Side-chain swaps in a minibinder against Centruroides profilin-5-like

The target is profilin-5-like from Centruroides: MSWSQYVTRLTNIPVGQGKCIFAAFHNLSDGKCFAQEPSRSPNVSPEEIKCIKRGFNSPGILFTSGVTLKGLRFVYLTSIDNTILARKRNLGCVIIKCPKLHAVLIGIYSCNETVNNVFKQMAEIVESCNYPSI

The starting minibinder is: DILAEIFEYAKDFFEDYAKQTGDSRYLEKVLELYEEYLKNKSESVQDKLYEEMQKLLRIVLSELLDDDDDDDD

This is the structural model for those sequences.
């Protein structure tokens, strides 16, 4: 399955089952997007990815500065291992590092979704990316 | 007030968890922490309440991560 098909799947999940309104893969080395849906939506910038990369190592930075995606500042909630959770009003985001790919998967969802469902859908994709079965 | 926003979002997170799992223990604890936060505005008490809330969030997040992997064990 292509990277593009993964992000398209996250945005095509039925409402109430963990649908993302935006999903993107970014390389952690240069911060560049290599797949996103919607494809015409503004990108998360390489500078925003750089801050996320630092935040995985030093979460206190995220508490102070927040998590900024496409110019929107999300309030940092928590993080553990390869996962960051943040919220902004009626939006939320889940950010999952894919260590084997040296990449990050970003999902933005509306508050009519539960973070549990969004995370489960994204984690399945990250697992497929880290341990491709065929 | 950023800390108040964090408590509100944590409440929402634990409400969702309770709806999906039937486990309201973490929701009840965060509501107690938020009530104490509203009563006491000293920086040292608020820092302690934030750290307690972080422990709860990390426990639930860790359980979500382990559910994806625990089927193998």
């Amino acid at each position: 399955m292509s990277w593009s098909q993964y992000v398209t799947r996250l945005t095509n999940i039925p409402v109430g089952q963990g649908k993302c309104i935006f999903a993107a893969f970014h390389n952690l080395s240069d911060g560049k997007c290599f797949a996103q849906e919607p494809s015409r939506s503004p990108n998360v910038s390489p500078e925003e990815i750089k801050c996320i990369k630092r935040g995985f190592n030093s979460p206190g930075i995220l508490f102070t500065s927040g998590v900024t995606l496409k110019g929107l500042r999300f309030v940092y909630l928590t993080s553990i291992d390869n996962t960051i959770l943040a919220r902004k009003r009626n939006l939320g985001c889940v950010i999952i590092k894919c260590p084997k790919l040296h990449a990050v998967l970003i999902g933005i969802y509306s508050c009519n979704e539960t973070v549990n469902n969004v995370f489960k859908q994204m984690a399945e994709i990250v697992e497929s990316c880290n341990y491709p079965s065929i | 007030d950023i800390l108040a926003e964090i408590f509100e979002y944590a409440k929402d997170f634990f409400e969702d968890y309770a709806k999906q799992t039937g486990d309201s223990r973490y929701l009840e604890k965060v509501l107690e922490l938020y009530e104490e936060y509203l009563k006491n505005k000293s920086e040292s008490v608020q820092d302690k309440l934030y750290e307690e809330m972080q422990k709860l969030l990390r426990i639930v997040l860790s359980e979500l991560l382990d559910d994806d992997d625990d089927d193998d064990d």

All structures and outcomes here are computed rather than measured, and real binding may differ.

The first design makes the swap L57N in the binder's third helix, where Leu57 rests against the target's Thr78. The modelled interface deteriorates, and the binder has no reliable placement. Asparagine is similar in size but polar, so this spot probably needs a hydrophobic surface. The starting sequence remains the running best.

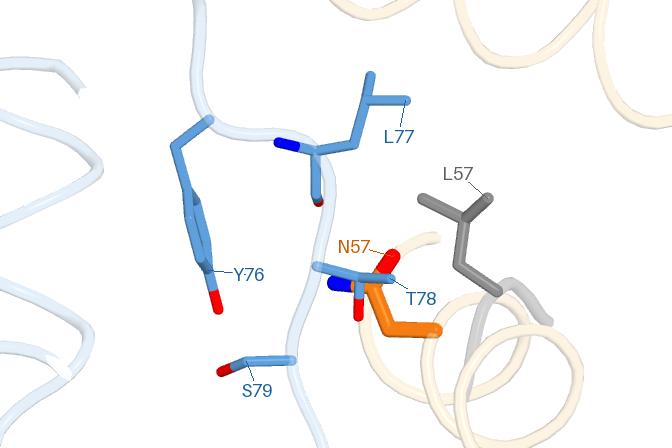
L57N laid onto the earlier pose near target Leu77 and Thr78, with the old side chain gray, the new one orange and target residues blue. These views use one predicted model apiece and draw its polar contacts as dashes; only those that persist from model to model count as bonds in the text.

Next comes Q20Y+L61Y. Gln20, in the binder's first helix, hydrogen-bonds to target Thr114, Asn116 and Asn117, while Leu61, in the third, lies against target Ser79 and Ile80. The pair is predicted to be deleterious and is dropped. No dependable pose emerges; either bulky ring could be responsible.

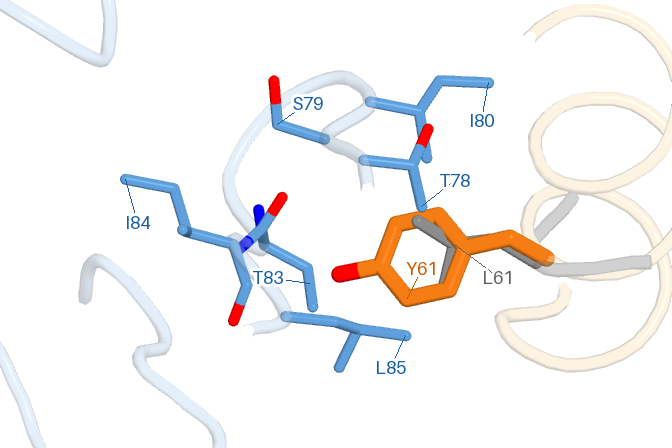
L61Y laid onto the earlier pose beside target Ser79, Ile80 and Leu85.

A10V+D12A alters first-helix residues that only graze the target, Ala10 at Leu77 and Asp12 at Arg87. The modelled interface deteriorates, leaving the binder's position uncertain. Such faint contacts do little to explain the result.

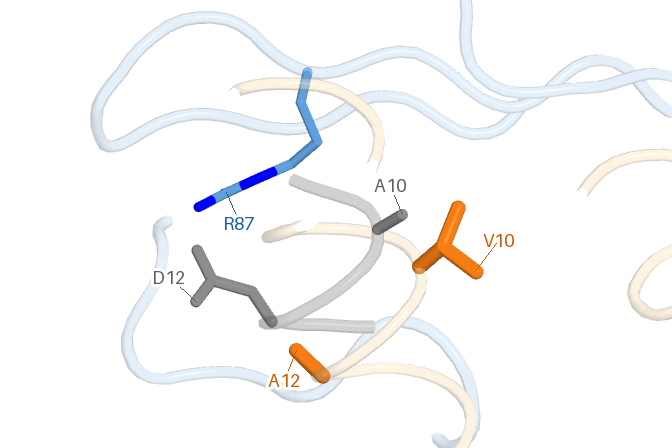
A10V+D12A with target Arg87.

Q54S shortens a third-helix glutamine that hydrogen-bonds to the target's Thr78 and the backbone of its Leu77. The swap is predicted to be damaging, and the complex cannot be modelled with confidence. Serine can also form hydrogen bonds, but probably lacks the reach.

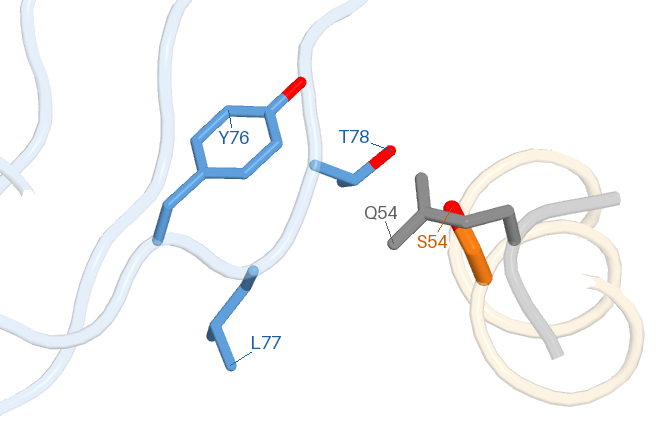
Q54S beside target Leu77 and Thr78.

With Y50W, the third-helix ring that sits against target Phe63 grows larger. The prediction is deleterious, again without a trustworthy pose. Tryptophan may be too bulky here, or the tyrosine hydroxyl may matter.

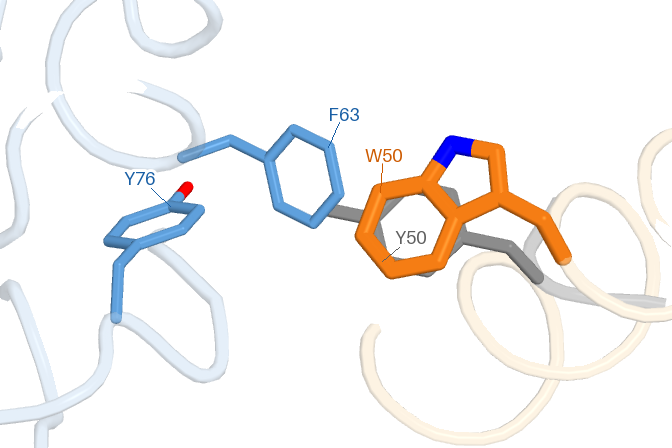
Y50W near target Phe63 and Tyr76.

Y9E replaces a first-helix tyrosine that lies across target Val75, Leu77, Arg87, Lys88 and Arg89 and hydrogen-bonds to the Arg89 backbone. The modelled interface improves greatly, and this design becomes the running best. Glu9 keeps the backbone bond and the packing on Val75, Arg87 and Lys88, and adds a salt bridge to Arg87. The binder's Glu5 and Asp16 also form salt bridges, to target Arg73 and Arg87 respectively, although its Asp16 and Gln20 give up some contacts around target Thr114. A negative charge likely suits this basic patch better than an aromatic ring does.

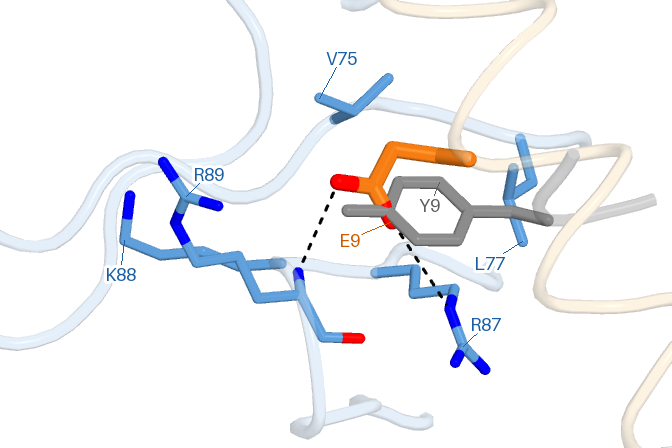
Y9E among target Val75, Arg87, Lys88 and Arg89.

On that background, I2L+L57V changes Ile2, which meets target Phe63 and Thr64 from the start of the first helix, and Leu57, which now covers target Leu77 and Thr78. The combination is predicted to be highly damaging, with no settled pose. Both swaps preserve hydrophobicity, so shape or reach is the likely issue, at one position or both.

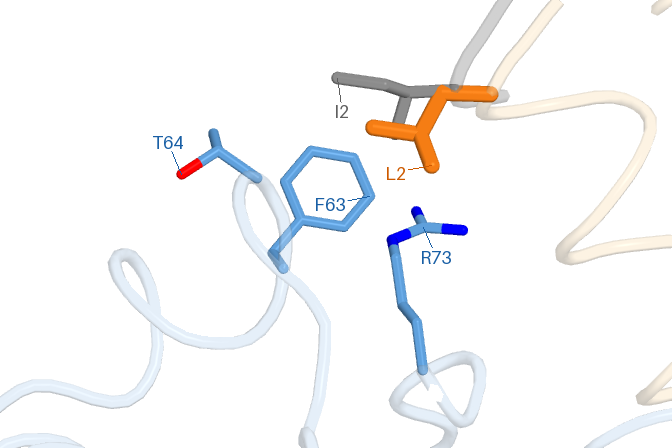
I2L near target Phe63 and Thr64.

L3F+E9V enlarges the binder's Leu3, another neighbor of target Phe63, and removes the glutamate paired with target Arg87. The modelled interface deteriorates sharply. Phe3 finds no lasting contact, while Val9 still touches Val75 and Arg87 but has neither the salt bridge nor the bond to the Arg89 backbone. Losses at either site could contribute.

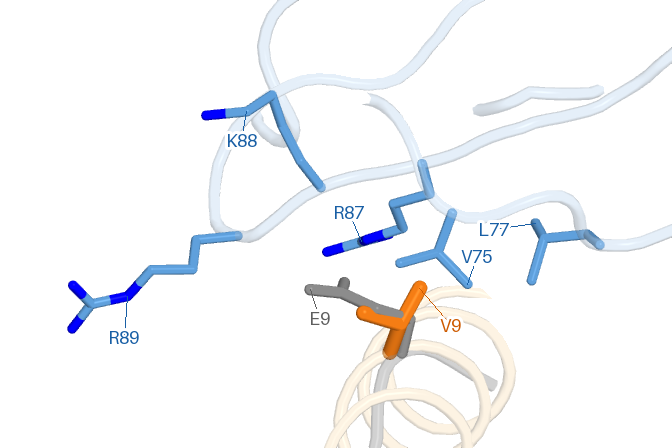
E9V beside target Val75, Arg87 and Arg89.

In the running best, Gln20 hydrogen-bonds to the backbone of target Cys111 and Asn112 and leans on Thr114. The swap Q20D is predicted to be neutral and is not kept. Asp20 retains only the Thr114 contact, and the binder's Leu3 slips off target Phe63. These loop hydrogen bonds seem dispensable, a reminder that a visible contact need not contribute much.

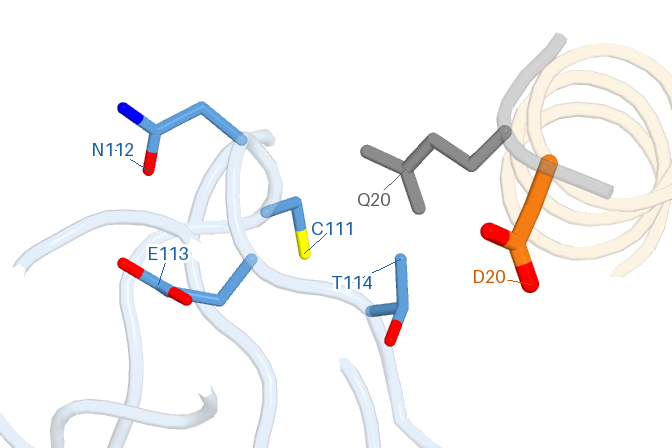
Q20D by the target loop from Cys111 to Thr114.

L61M changes a leucine now nestled among target Thr78, Ser79, Ile80, Thr83 and Leu85. It is predicted to be strongly deleterious. Methionine touches the same residues, but the binder's Leu64 loses target Val115 and Phe119, and its Leu3 loses Phe63. The longer, more flexible side chain may seat the helix less well than branched leucine.

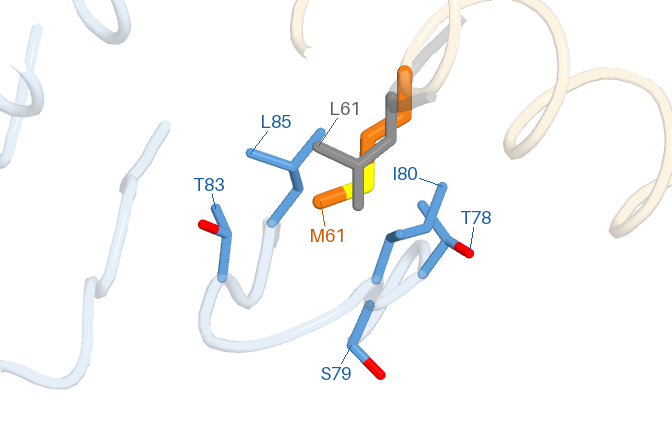
L61M among target Thr78, Ser79, Ile80, Thr83 and Leu85.

F13Q+L64T puts polar residues in place of first-helix Phe13, which contacts target Leu77 and Val115, and third-helix Leu64, which contacts target Val115, Asn116 and Phe119. The modelled interface deteriorates badly. Gln13 now touches Arg87 and Val115, and Thr64 of the binder meets Phe119 and Lys120. The binder's Leu61 loses target Thr78, Ser79 and Thr83, and fresh contacts to target Asn116 and Thr78 elsewhere do not compensate. Together the swaps probably loosen the hydrophobic center of the interface.

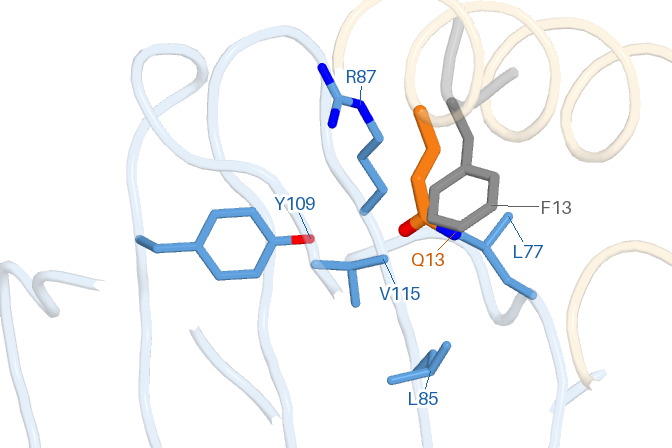
F13Q near target Leu77, Arg87 and Val115.

L61D places an acid at the leucine site bordered by target Ile80 and Leu85. This is predicted to be severely damaging, and no credible pose remains. Burying a charge is costly, and since methionine also fares poorly, the site appears to need leucine's shape as well as its hydrophobicity.

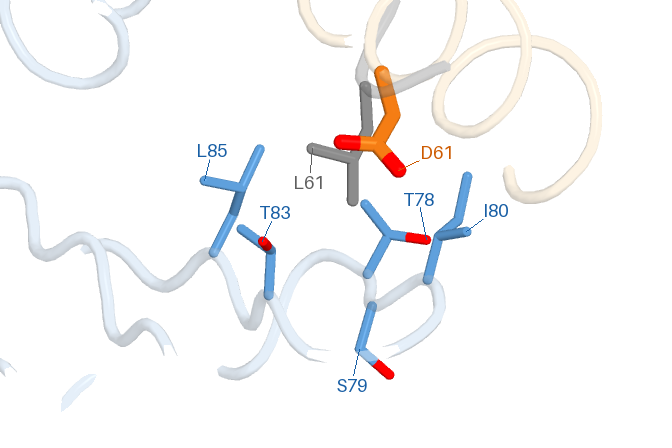
L61D laid onto the earlier pose near target Thr78, Ile80 and Leu85.

Y17N trims a first-helix tyrosine that just brushes target Asn116. The swap is predicted to be tolerated, leaving the running best as it is. Asn17 makes no persistent contact, while the binder's Phe13 gains one with target Leu85. The tyrosine ring seems to add little.

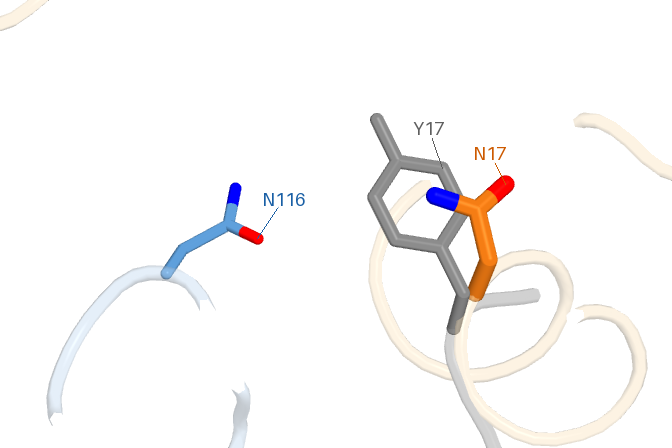
Y17N near target Asn116.

I2V+L65Q shortens the binder's Ile2, on target Phe63 and Thr64, and replaces its third-helix Leu65, on target Ile80 and Phe119. The pair is predicted to be beneficial, and both swaps join Y9E in the running best. Val2 keeps only the Phe63 contact. Gln65 preserves the leucine's packing and adds hydrogen bonds to target Thr83 and the Ile80 backbone. Those bonds offer a plausible reason, but neither swap is tested alone.

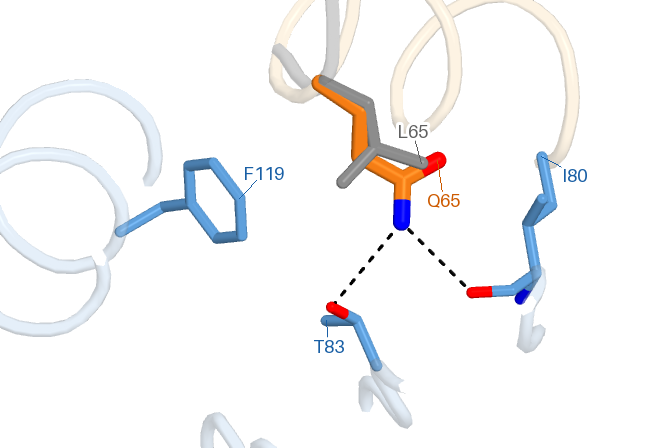
L65Q with target Ile80, Thr83 and Phe119.

I6V+E9Y shrinks the first-helix isoleucine lying on target Phe63 and Val75 and returns tyrosine to the position that pairs with target Arg87. The modelled interface deteriorates steeply. Val6 only skims the surface, and Tyr9 keeps the Arg89 backbone bond but cannot form a salt bridge. The binder's Glu5 and Asp16 lose their bridges too, although its Asp12 gains one to Arg87. This agrees with the earlier preference for Glu9, though thinner packing at position 6 may share the blame.

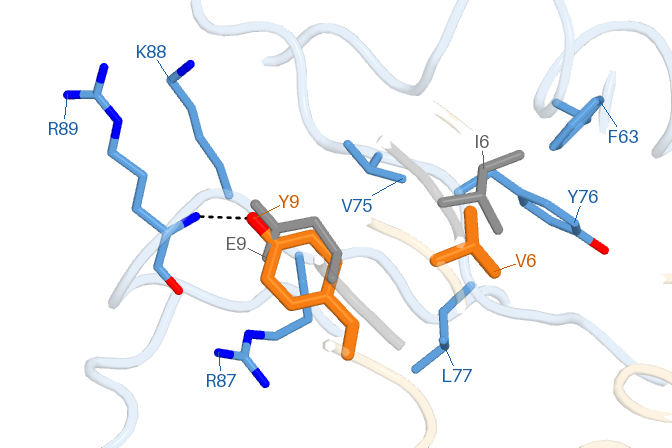
I6V+E9Y with target Phe63, Val75, Arg87 and Arg89.

L57A+L64K replaces third-helix leucines that cover target Leu77 and Thr78 in one case, and Val115, Asn116 and Phe119 in the other. The predicted effect is very damaging, and the binder's placement becomes unreliable. Alanine probably leaves a gap, while lysine brings charge to a largely nonpolar patch; their separate costs are unknown.

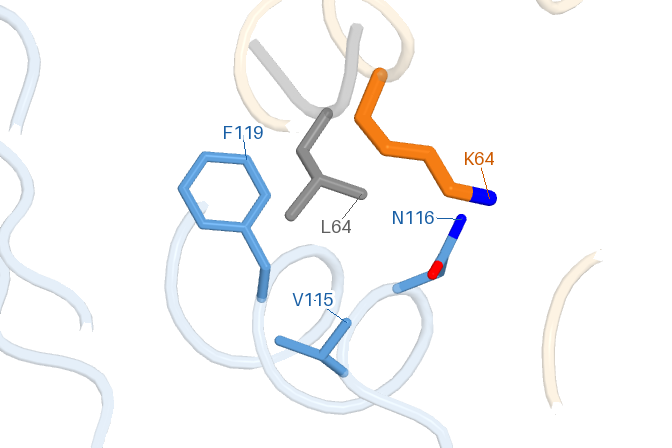
L64K laid onto the earlier pose near target Val115, Asn116 and Phe119.

L3M+L61M puts methionine in place of the binder's Leu3, against target Phe63, and Leu61, in the site running from target Thr78 to Leu85. The modelled interface deteriorates markedly. Met3 hardly reaches Phe63, Met61 loses Thr78, and the binder's Arg58 no longer hydrogen-bonds to the target's Ser79 backbone. Because L61M alone is already costly, it could account for much of this.

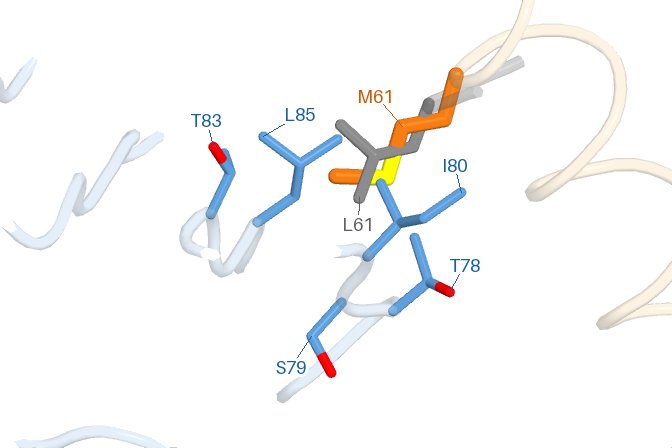
L61M with target Thr78, Ser79, Ile80 and Leu85.

S62R lengthens a third-helix serine that lightly touches target Ile80. The predicted effect is neutral, and the swap is not carried forward. Arg62 lies against Ile80 and forms a salt bridge with target Asp81. At what is probably an exposed edge, water may compete well enough to cancel the gain.

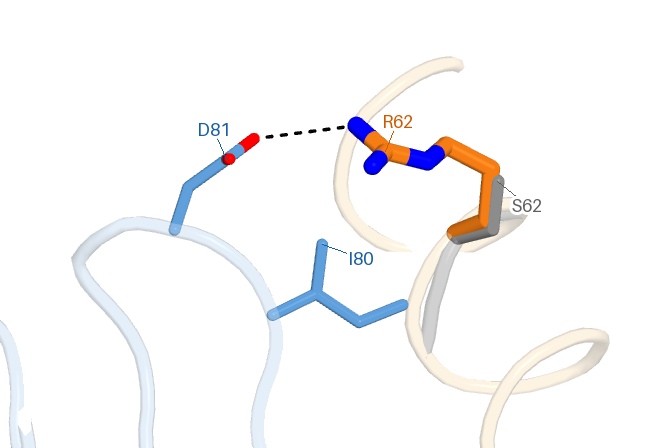
S62R beside target Ile80 and Asp81.

F13I exchanges the binder's ring over target Leu77 and Val115 for a branched aliphatic side chain. The swap is predicted to be strongly deleterious, and no convincing pose is found. Hydrophobicity alone seems insufficient: isoleucine, like the earlier glutamine, probably cannot match the broad face of phenylalanine.

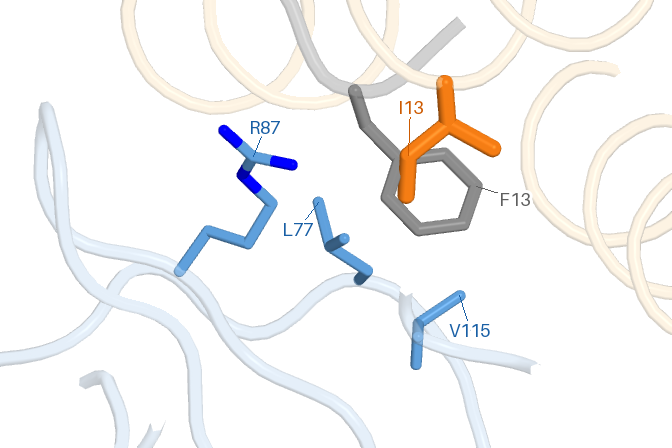
F13I near target Leu77, Arg87 and Val115.

The best design overall carries I2V+Y9E+L65Q, and its confidently modelled interface is greatly improved over the start: DVLAEIFEEAKDFFEDYAKQTGDSRYLEKVLELYEEYLKNKSESVQDKLYEEMQKLLRIVLSELQDDDDDDDD

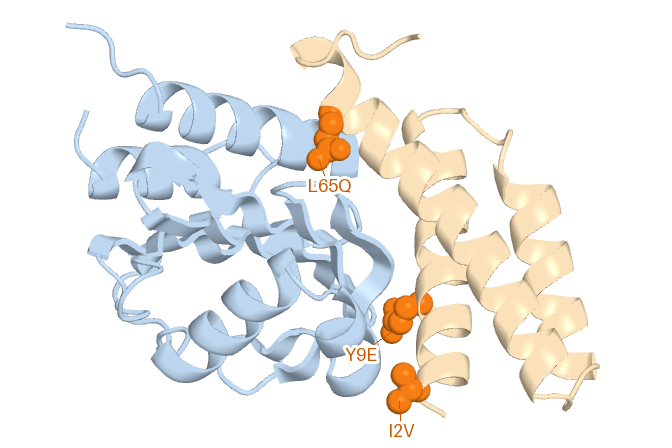
The final complex, with the target pale blue, the binder pale orange and side chains that differ from the start as orange spheres.

The predictions favor a closely fitted hydrophobic center formed by the binder's first and third helices. Single swaps support Phe13 over target Leu77 and Val115, Leu57 over Leu77 and Thr78, Leu61 beside Ile80 and Leu85, and Tyr50 against Phe63. Binder Leu3 and Ile6 near target Phe63, and Leu64 near target Phe119, also look worth keeping, though that evidence comes from paired swaps.

Around this center, the modelled target prefers specific polar partners. The clearest is binder Glu9 facing target Arg87, accompanied by salt bridges from binder Glu5 and Asp16. Position 54 appears to need glutamine's reach to the target strand at Leu77 and Thr78, and Gln65, introduced together with Val2, combines packing with hydrogen bonds near target Ile80 and Thr83.

Binder positions 17, 20 and 62 each accept the single swap tried, without predicted gain. The predictions argue against removing the acid at position 9, putting polar or charged groups in the center, and assuming that one hydrophobic side chain can stand in for another.